# Fitting a minibinder to an SRPBCC family protein

The binder covers a surface formed by a helical stretch near the target's C-terminus and the loops beside it. The target is an SRPBCC family protein from Actinomycetota, possibly a single domain of it, and the binder has 85 residues.

Target sequence: MAEPRNRVHLTAEVAAPRERVFDYLTEHFDDIWAGKMEHVRPGDDHPLGRGFVRRMHSPAGKLEEEIVTHERPSLIEYRVINGDVAKIHNHLGRIELGEAPGGGTRVDYRVRFDFRPPWQGPITAFAMRAGWAVQGKRRLAKLGTR

Starting binder sequence: HYDNRRRRREMKRFIRAILKWLLVAVADDDDDDDDDEEAAADDDDDDDDDDHNDGEGSAVKKVLAAIADDDDDKDPLKELIKYLH

Predicted structure:
Amino acid sequence: MAEPRNRVHLTAEVAAPRERVFDYLTEHFDDIWAGKMEHVRPGDDHPLGRGFVRRMHSPAGKLEEEIVTHERPSLIEYRVINGDVAKIHNHLGRIELGEAPGGGTRVDYRVRFDFRPPWQGPITAFAMRAGWAVQGKRRLAKLGTR
Amino acid sequence: HYDNRRRRREMKRFIRAILKWLLVAVADDDDDDDDDEEAAADDDDDDDDDDHNDGEGSAVKKVLAAIADDDDDKDPLKELIKYLH
């Protein structure tokens, strides 16, 4: 039996320029998801850019995430690097920023992953959609209202 | 036989951890800095407690209630999947 691949697609439209949205997601990512965030290792150039490793405290345990792409103002990608401990594999988070109709920013945020016990995947995918709806998306929307 | 029961217990614990995590996000919205010092002391100056946002919090509370009120050893994943429809 092949394990199903979990894919979460989150969207938002923000009435702010892509550069402001990008910088917010870079500097205040701990506003997007509940739980503590710690800085483990600074990035190669930007301290919070490519190579930056953060520790996210989550129900699945402490996840260490490395920023692997940081292309202002359009693209952030990150992956879990302690997957053997956290039992998460094939993880990639990808945040694309495009232009929205009317001059704001369209956020296209896709996450994929597998868990060792496969049942954890659908539950986590639901949790991410719910957490986005109640927190992350709302925090982004506030950026457009000042 | 016994493997199914252990799997259900592990699943239940994970779902409860997920719901606690979501409850924190909903109930507090906490833009305060819960620093390493005991956070209870920090609450003394922000008494603007005027939260009447029930729409999205209601969905999370419904999921919490369904999990908390189920009979023992029920499959919590099945209950959660119903909310995804």

All structures and binding effects here come from computer modelling, not from measurement. Each mutant is compared with the parent sequence, meaning the best design up to that point.

## 1. Position 56

Problem: What happens when glutamate 56, in the binder's third helix, is mutated to histidine?

Solution: The modelled interface is essentially unchanged. Neither side chain keeps a steady contact with the target, so removing the negative charge here seems to matter little. The parent sequence stays.

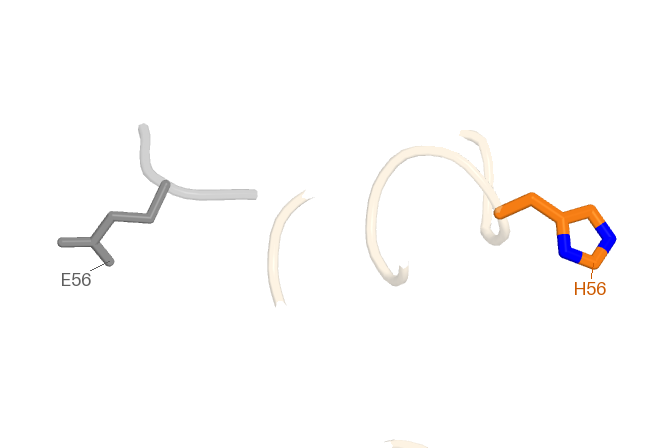
Glutamate 56 to histidine, with the old side chain gray, the new one orange, and no target residue (blue in these close-ups) near enough to draw. Only one of the repeated predictions is pictured each time, with dashes for its possible hydrogen bonds; the discussion ignores those that don't recur across predictions.

## 2. Position 77

Problem: How does the binder respond to leucine 77 to glutamine, in its fourth helix?

Solution: Predicted binding holds steady, and the mutation is not kept. Neither the greasy leucine nor the polar glutamine engages the target consistently in this pose.

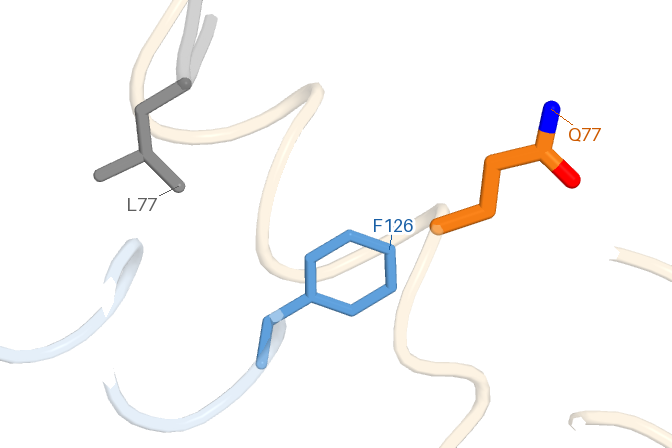
Leucine 77 to glutamine, shown with target Phe126.

## 3. Positions 14 and 17

Problem: What follows from phenylalanine 14 to valine together with alanine 17 to glutamate, both in the binder's first helix?

Solution: The modelled interface deteriorates. In the parent sequence, Phe14 lies against target Pro59, Ala60, Trp119, Gln120 and Ile123, while Ala17 rests on Pro59. The mutant cannot be placed reliably. Valine may be too short to span that patch, and glutamate brings charge to a nonpolar contact, so either could be responsible.

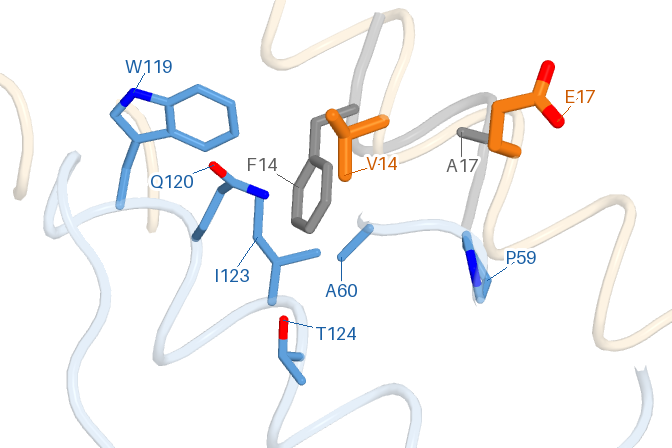
Phenylalanine 14 to valine and alanine 17 to glutamate, with target Pro59, Ala60, Trp119 and Ile123.

## 4. Position 22

Problem: What is the effect of leucine 22 to arginine, in the binder's first helix?

Solution: This mutation is predicted to impair binding. Leu22 covers target Ala130, whereas the arginine mutant has no dependable pose. A long, charged side chain probably fits poorly against a methyl group that offers it no polar partner.

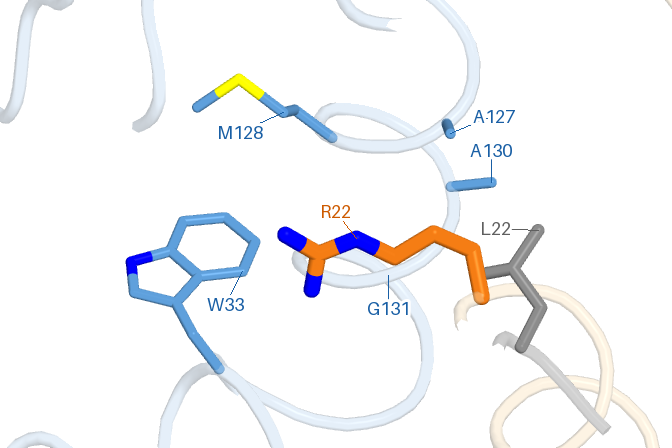
Leucine 22 to arginine, near target Ala127, Ala130 and Gly131.

## 5. Position 21

Problem: How does tryptophan 21 to tyrosine, also in the first helix, fare?

Solution: The modelled interface deteriorates. Binder Trp21 nestles among target Trp33, Ala34, Pro59 and Ala127, and makes a hydrogen bond to the backbone of Ala34. With tyrosine, the binder's placement becomes uncertain. Although still aromatic, tyrosine has a smaller ring and a differently placed donor, so it likely cannot supply both the packing and the bond.

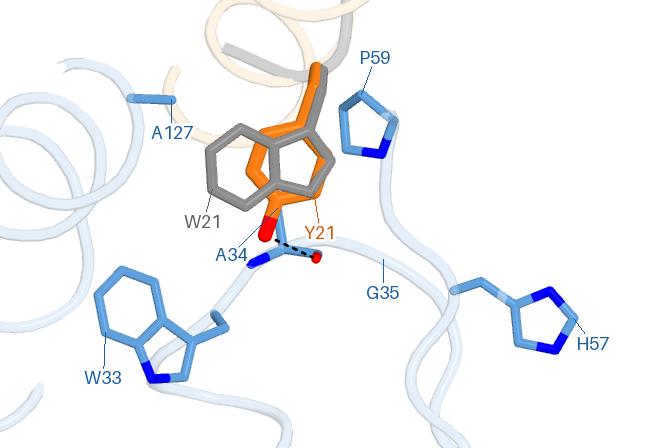
Tryptophan 21 to tyrosine, among target Trp33, Ala34, Pro59 and Ala127.

## 6. Positions 14 and 56

Problem: What comes of combining phenylalanine 14 to methionine with glutamate 56 to glutamine?

Solution: The pair is predicted to impair binding, and no convincing pose emerges. Binder Glu56 has no steady contact to lose, which points toward position 14 without proving it. Methionine is hydrophobic but lacks the flat face that phenylalanine presents between target Pro59 and Ile123.

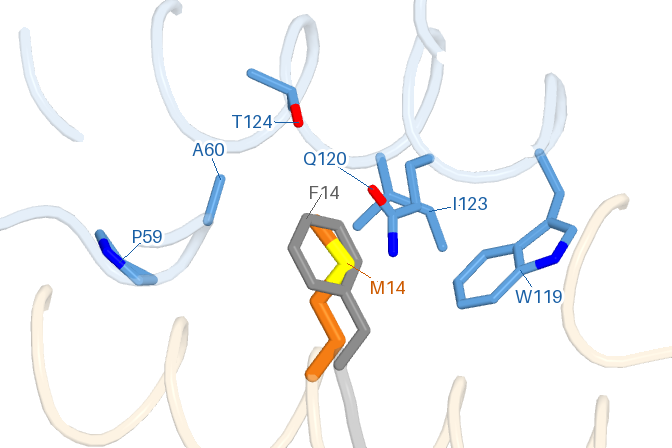
Phenylalanine 14 to methionine, with target Pro59, Trp119 and Ile123.

## 7. Position 80

Problem: Does leucine 80 to methionine, in the binder's fourth helix, make a difference?

Solution: The modelled interface is about as good as before. Leu80 leans on target Ile123 and Phe126, but the pose shifts and Met80 makes no lasting contact. The leucine's packing thus appears dispensable at this stage. The parent sequence is retained.

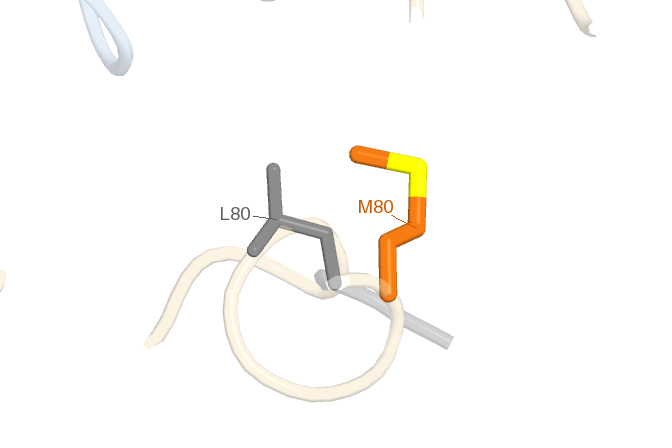
Leucine 80 to methionine, with no target residue close enough to show.

## 8. Position 56

Problem: What does glutamate 56 to methionine do?

Solution: It leaves predicted binding about level and is not carried forward. Binder Met56 reaches target Phe126, which glutamate does not hold, and binder Asp29 gains contact with target Gln135. Methionine suits an aromatic neighbor, but these added contacts do not translate into a better design.

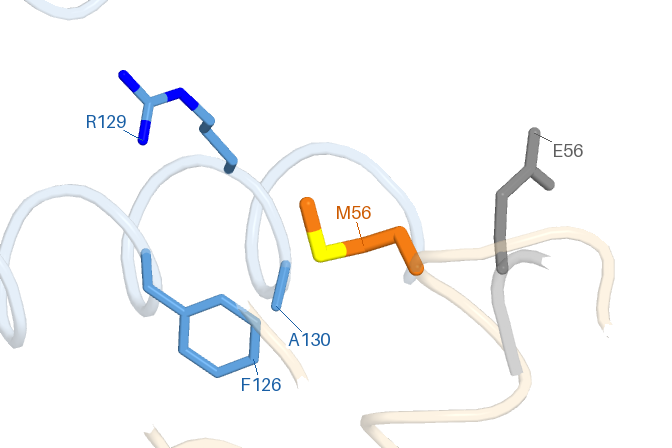
Glutamate 56 to methionine, beside target Phe126, Arg129 and Ala130.

## 9. Position 17

Problem: What is the result of alanine 17 to isoleucine, in the binder's first helix?

Solution: Binding is predicted to be impaired. Ala17 sits against target Pro59, and with isoleucine the complex is no longer modelled with confidence. Since isoleucine is also nonpolar, bulk is the likely trouble. Tight space here would also fit the result for the mutant containing Glu17.

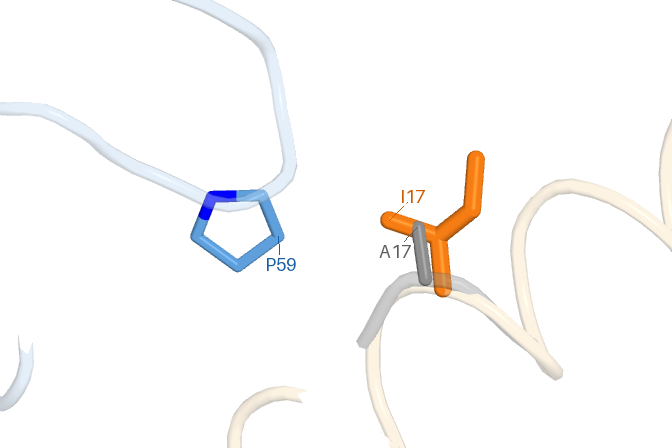
Alanine 17 to isoleucine, facing target Pro59.

## 10. Positions 18 and 25

Problem: How do isoleucine 18 to alanine and alanine 25 to glutamine act together in the first helix?

Solution: The modelled interface deteriorates, leaving no trustworthy pose. In the parent sequence, Ile18 touches target Pro59, Ile123 and Ala127, and Ala25 meets Gln135. Alanine at 18 could leave a hollow, while glutamine at 25 could crowd the target helix. The two effects cannot be separated here.

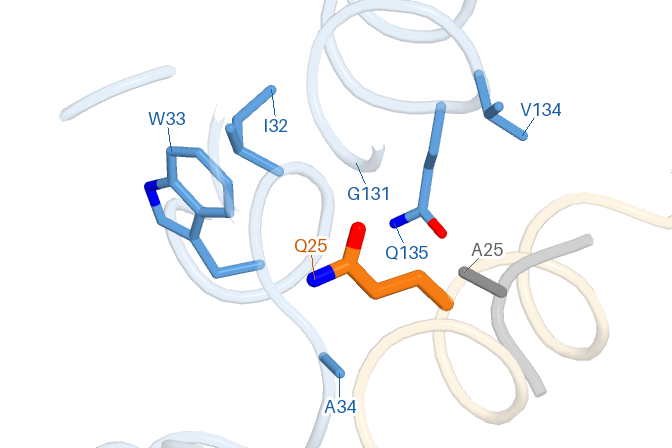
Alanine 25 to glutamine, near target Trp33, Val134 and Gln135.

## 11. Positions 31 and 77

Problem: What happens with aspartate 31 to tryptophan, in a binder loop, plus leucine 77 to glutamine?

Solution: No appreciable change in binding is predicted, so the parent sequence stands. Asp31 only grazes target Arg139, and neither Trp31 nor Gln77 settles on the target, though binder Val63 picks up target Val134. A large ring apparently adds little without a surface to rest on.

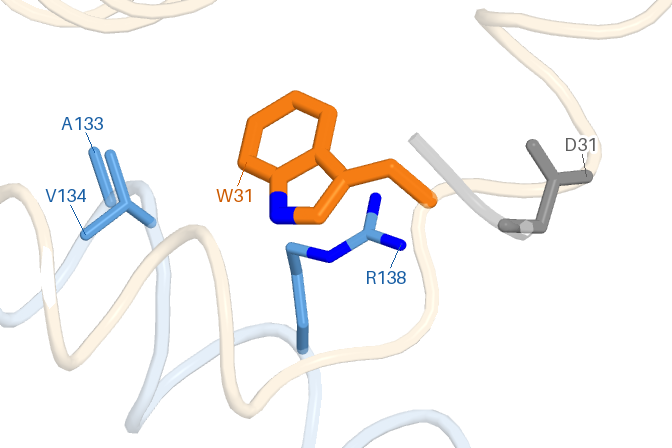
Aspartate 31 to tryptophan, with target Ala133, Val134 and Arg138.

## 12. Positions 17 and 80

Problem: What is the outcome of alanine 17 to isoleucine paired with leucine 80 to isoleucine?

Solution: This mutant is predicted to impair binding. The parent sequence has Ala17 on target Pro59 and Leu80 on Ile123 and Phe126, but the mutant's position is unresolved. Isoleucine at 17 is harmful alone and could account for the result, so little is learned about position 80.

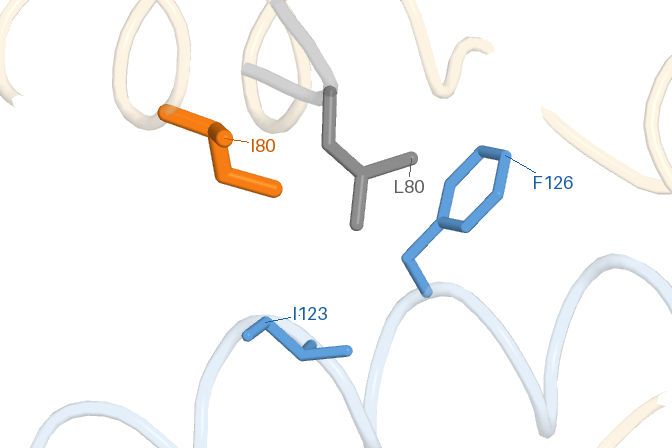
Leucine 80 to isoleucine, laid onto the earlier pose beside target Ile123 and Phe126.

## 13. Positions 24 and 28

Problem: What do valine 24 to arginine and aspartate 28 to asparagine do, late in the binder's first helix?

Solution: The modelled interface improves, and this mutant becomes the parent sequence. Neither old residue holds the target steadily. Now Arg24 lies against target Ala34, and Asn28 forms a backbone hydrogen bond with target Arg139. Arginine's length plausibly lets it reach the loop, while asparagine removes a charge from the binder's very acidic stretch. Neither mutation can be credited alone.

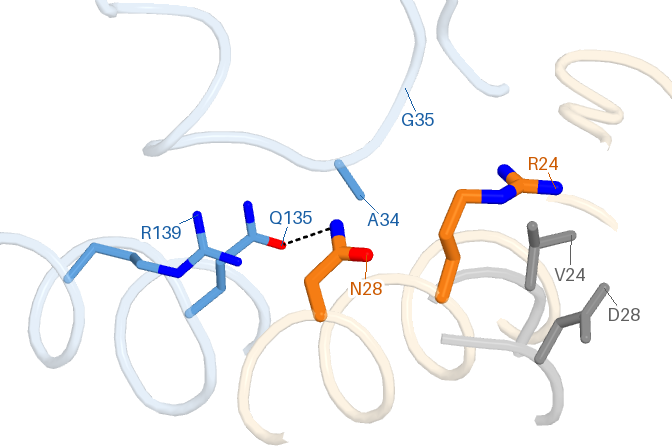
Aspartate 28 to asparagine and valine 24 to arginine, with target Ala34, Gly35, Gln135 and Arg139.

## 14. Position 14

Problem: How does phenylalanine 14 to asparagine affect the design?

Solution: The modelled interface deteriorates. The phenyl ring bridges the target's Pro59 and Ala60 to its Trp119, Gln120 and Ile123, and without it no firm placement is found. This single mutation isolates position 14. Together with the valine and methionine mutants, it suggests that the patch needs a broad aromatic side chain.

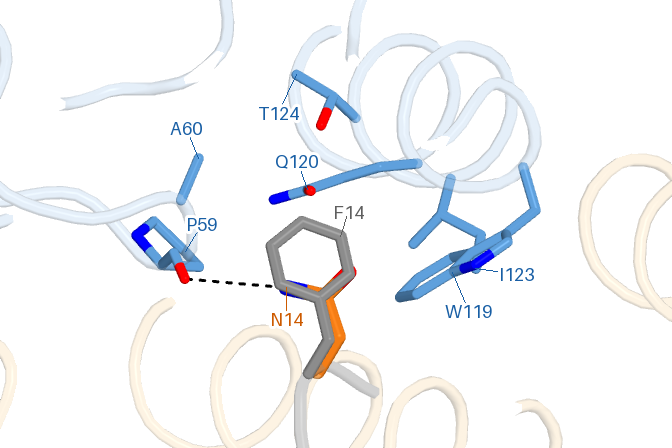
Phenylalanine 14 to asparagine, with target Pro59, Ala60, Trp119 and Ile123.

## 15. Position 18

Problem: What does isoleucine 18 to valine bring?

Solution: It is predicted to improve binding and joins the parent sequence. Both binder residues contact target Pro59 and Ala127, so the contacts do not explain the gain. Valine may fit more snugly while keeping the branched, nonpolar shape that alanine lacks.

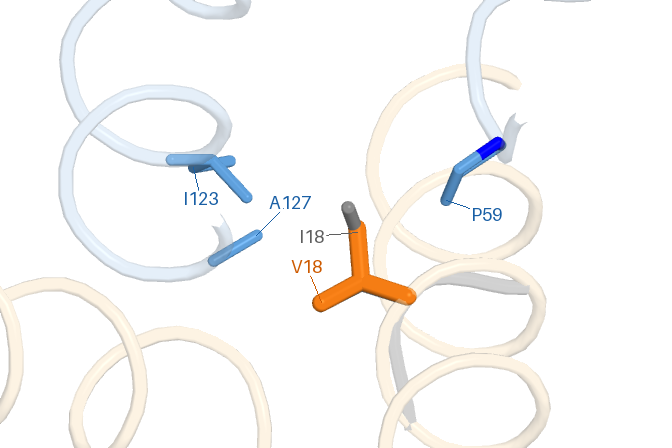
Isoleucine 18 to valine, near target Pro59, Ile123 and Ala127.

## 16. Position 77

Problem: What is the consequence of leucine 77 to phenylalanine?

Solution: The modelled interface neither improves nor deteriorates appreciably, and leucine stays. The pose moves, but binder Phe77 finds no steady partner, just like the leucine it replaces. Extra hydrophobic area seems to be of little use when it misses the target.

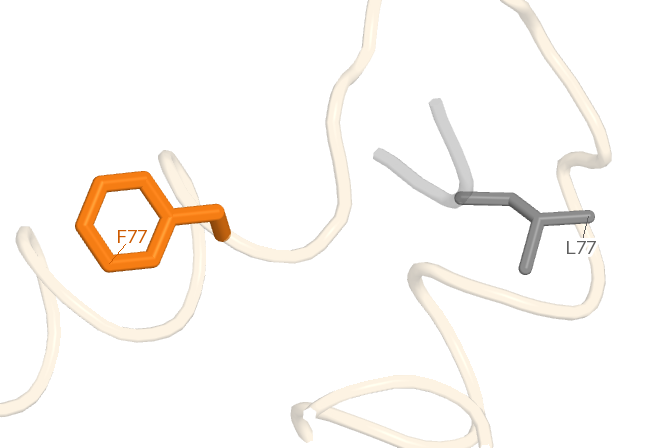
Leucine 77 to phenylalanine, with no target residue within drawing range.

## 17. Position 29

Problem: How does aspartate 29 to tyrosine, in the binder's first helix, turn out?

Solution: Predicted binding is much the same, and the mutation is set aside. Asp29, which pairs with target Arg139 in the starting design, now packs against Arg138 and forms a salt bridge with it. Tyr29 keeps the packing in a shifted pose but loses the bridge. An aromatic ring against arginine may compensate for the charge pair.

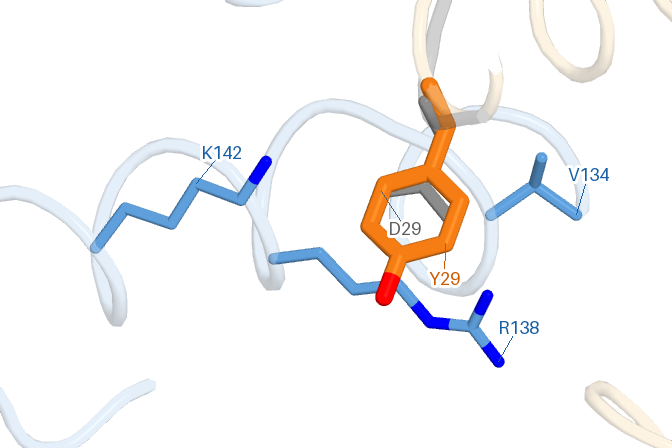
Aspartate 29 to tyrosine, beside target Val134, Arg138 and Lys142.

## 18. Position 76

Problem: What follows from proline 76 to methionine, in the binder's fourth helix?

Solution: The modelled interface improves greatly, making this the new parent sequence. Pro76 merely brushes target Pro122, whereas Met76 packs against Phe126. Binder Val63 also gains target Val134, and binder Ala66 gains Ala133 and Val134. Methionine at 56 reaches Phe126 without benefit, so that contact may be only part of the reason. Replacing the rigid proline may also let the third and fourth helices settle against the target.

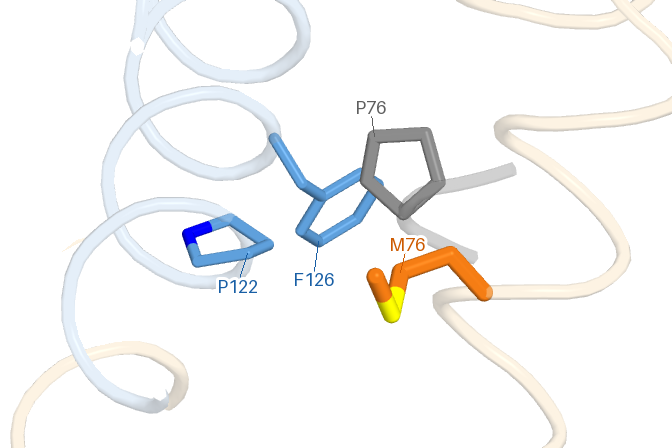
Proline 76 to methionine, with target Pro122 and Phe126.

## 19. Positions 45 and 67

Problem: What results from aspartate 45 to proline, in a binder loop, with isoleucine 67 to leucine, in the third helix?

Solution: The modelled interface is practically unaltered, and the parent sequence remains. Position 45 has no steady target contact either way. Leu67 covers target Ala130 as Ile67 does, suggesting that either branching pattern fits.

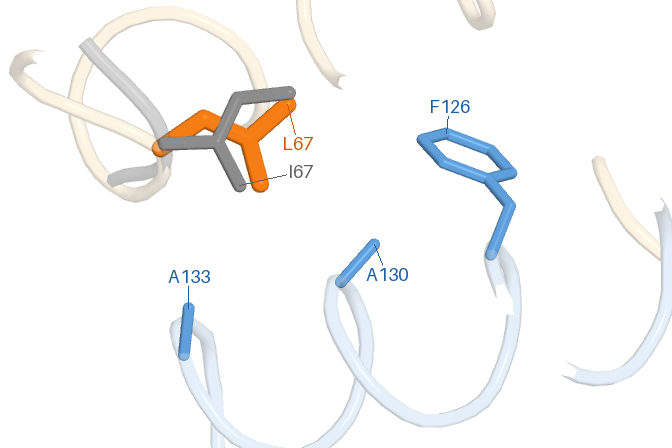
Isoleucine 67 to leucine, near target Phe126, Ala130 and Ala133.

## The resulting design

The best design is mutant 18, which carries isoleucine 18 to valine, valine 24 to arginine, aspartate 28 to asparagine and proline 76 to methionine. Its interface is modelled with confidence, and it is predicted to bind far better than the starting design.

Final binder sequence: HYDNRRRRREMKRFIRAVLKWLLRAVANDDDDDDDDEEAAADDDDDDDDDDHNDGEGSAVKKVLAAIADDDDDKDMLKELIKYLH

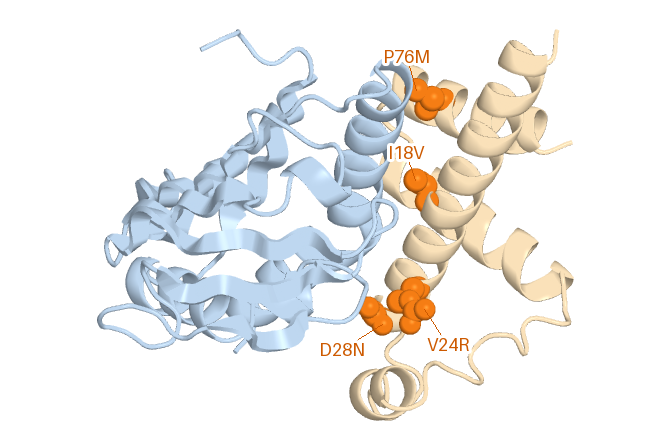
The whole final complex, with the target pale blue, the binder pale orange and side chains that differ from the start as orange spheres.

## What this target wants from a binder

The predictions favor a mostly nonpolar first helix laid between the target's loops and helical stretch. Binder position 14 needs a broad aromatic ring by target Pro59, Trp119 and Ile123. Position 21 wants tryptophan, packing by target Trp33 and bonding to the Ala34 backbone. Between them, the binder does best with a small alanine at 17 and valine at 18, and leucine at 22 suits target Ala130. At the polar edge, binder Arg24 and Asn28 are favored as a pair, while position 29 accepts aspartate or tyrosine against target Arg138.

The predictions also favor methionine over proline at binder position 76. In the final model, Met76, Leu77 and Leu80 gather around target Phe126, and binder Asp73 forms a salt bridge with target Arg129. The binder's nonpolar Val63, Ala66 and Ile67 cover target Ala130, Ala133 and Val134.

The changes to avoid, by these predictions, are smaller or nonaromatic side chains at binder positions 14 and 21, bulk at 17 and arginine at 22. Little is expected from mutations that leave a side chain out of the target's reach.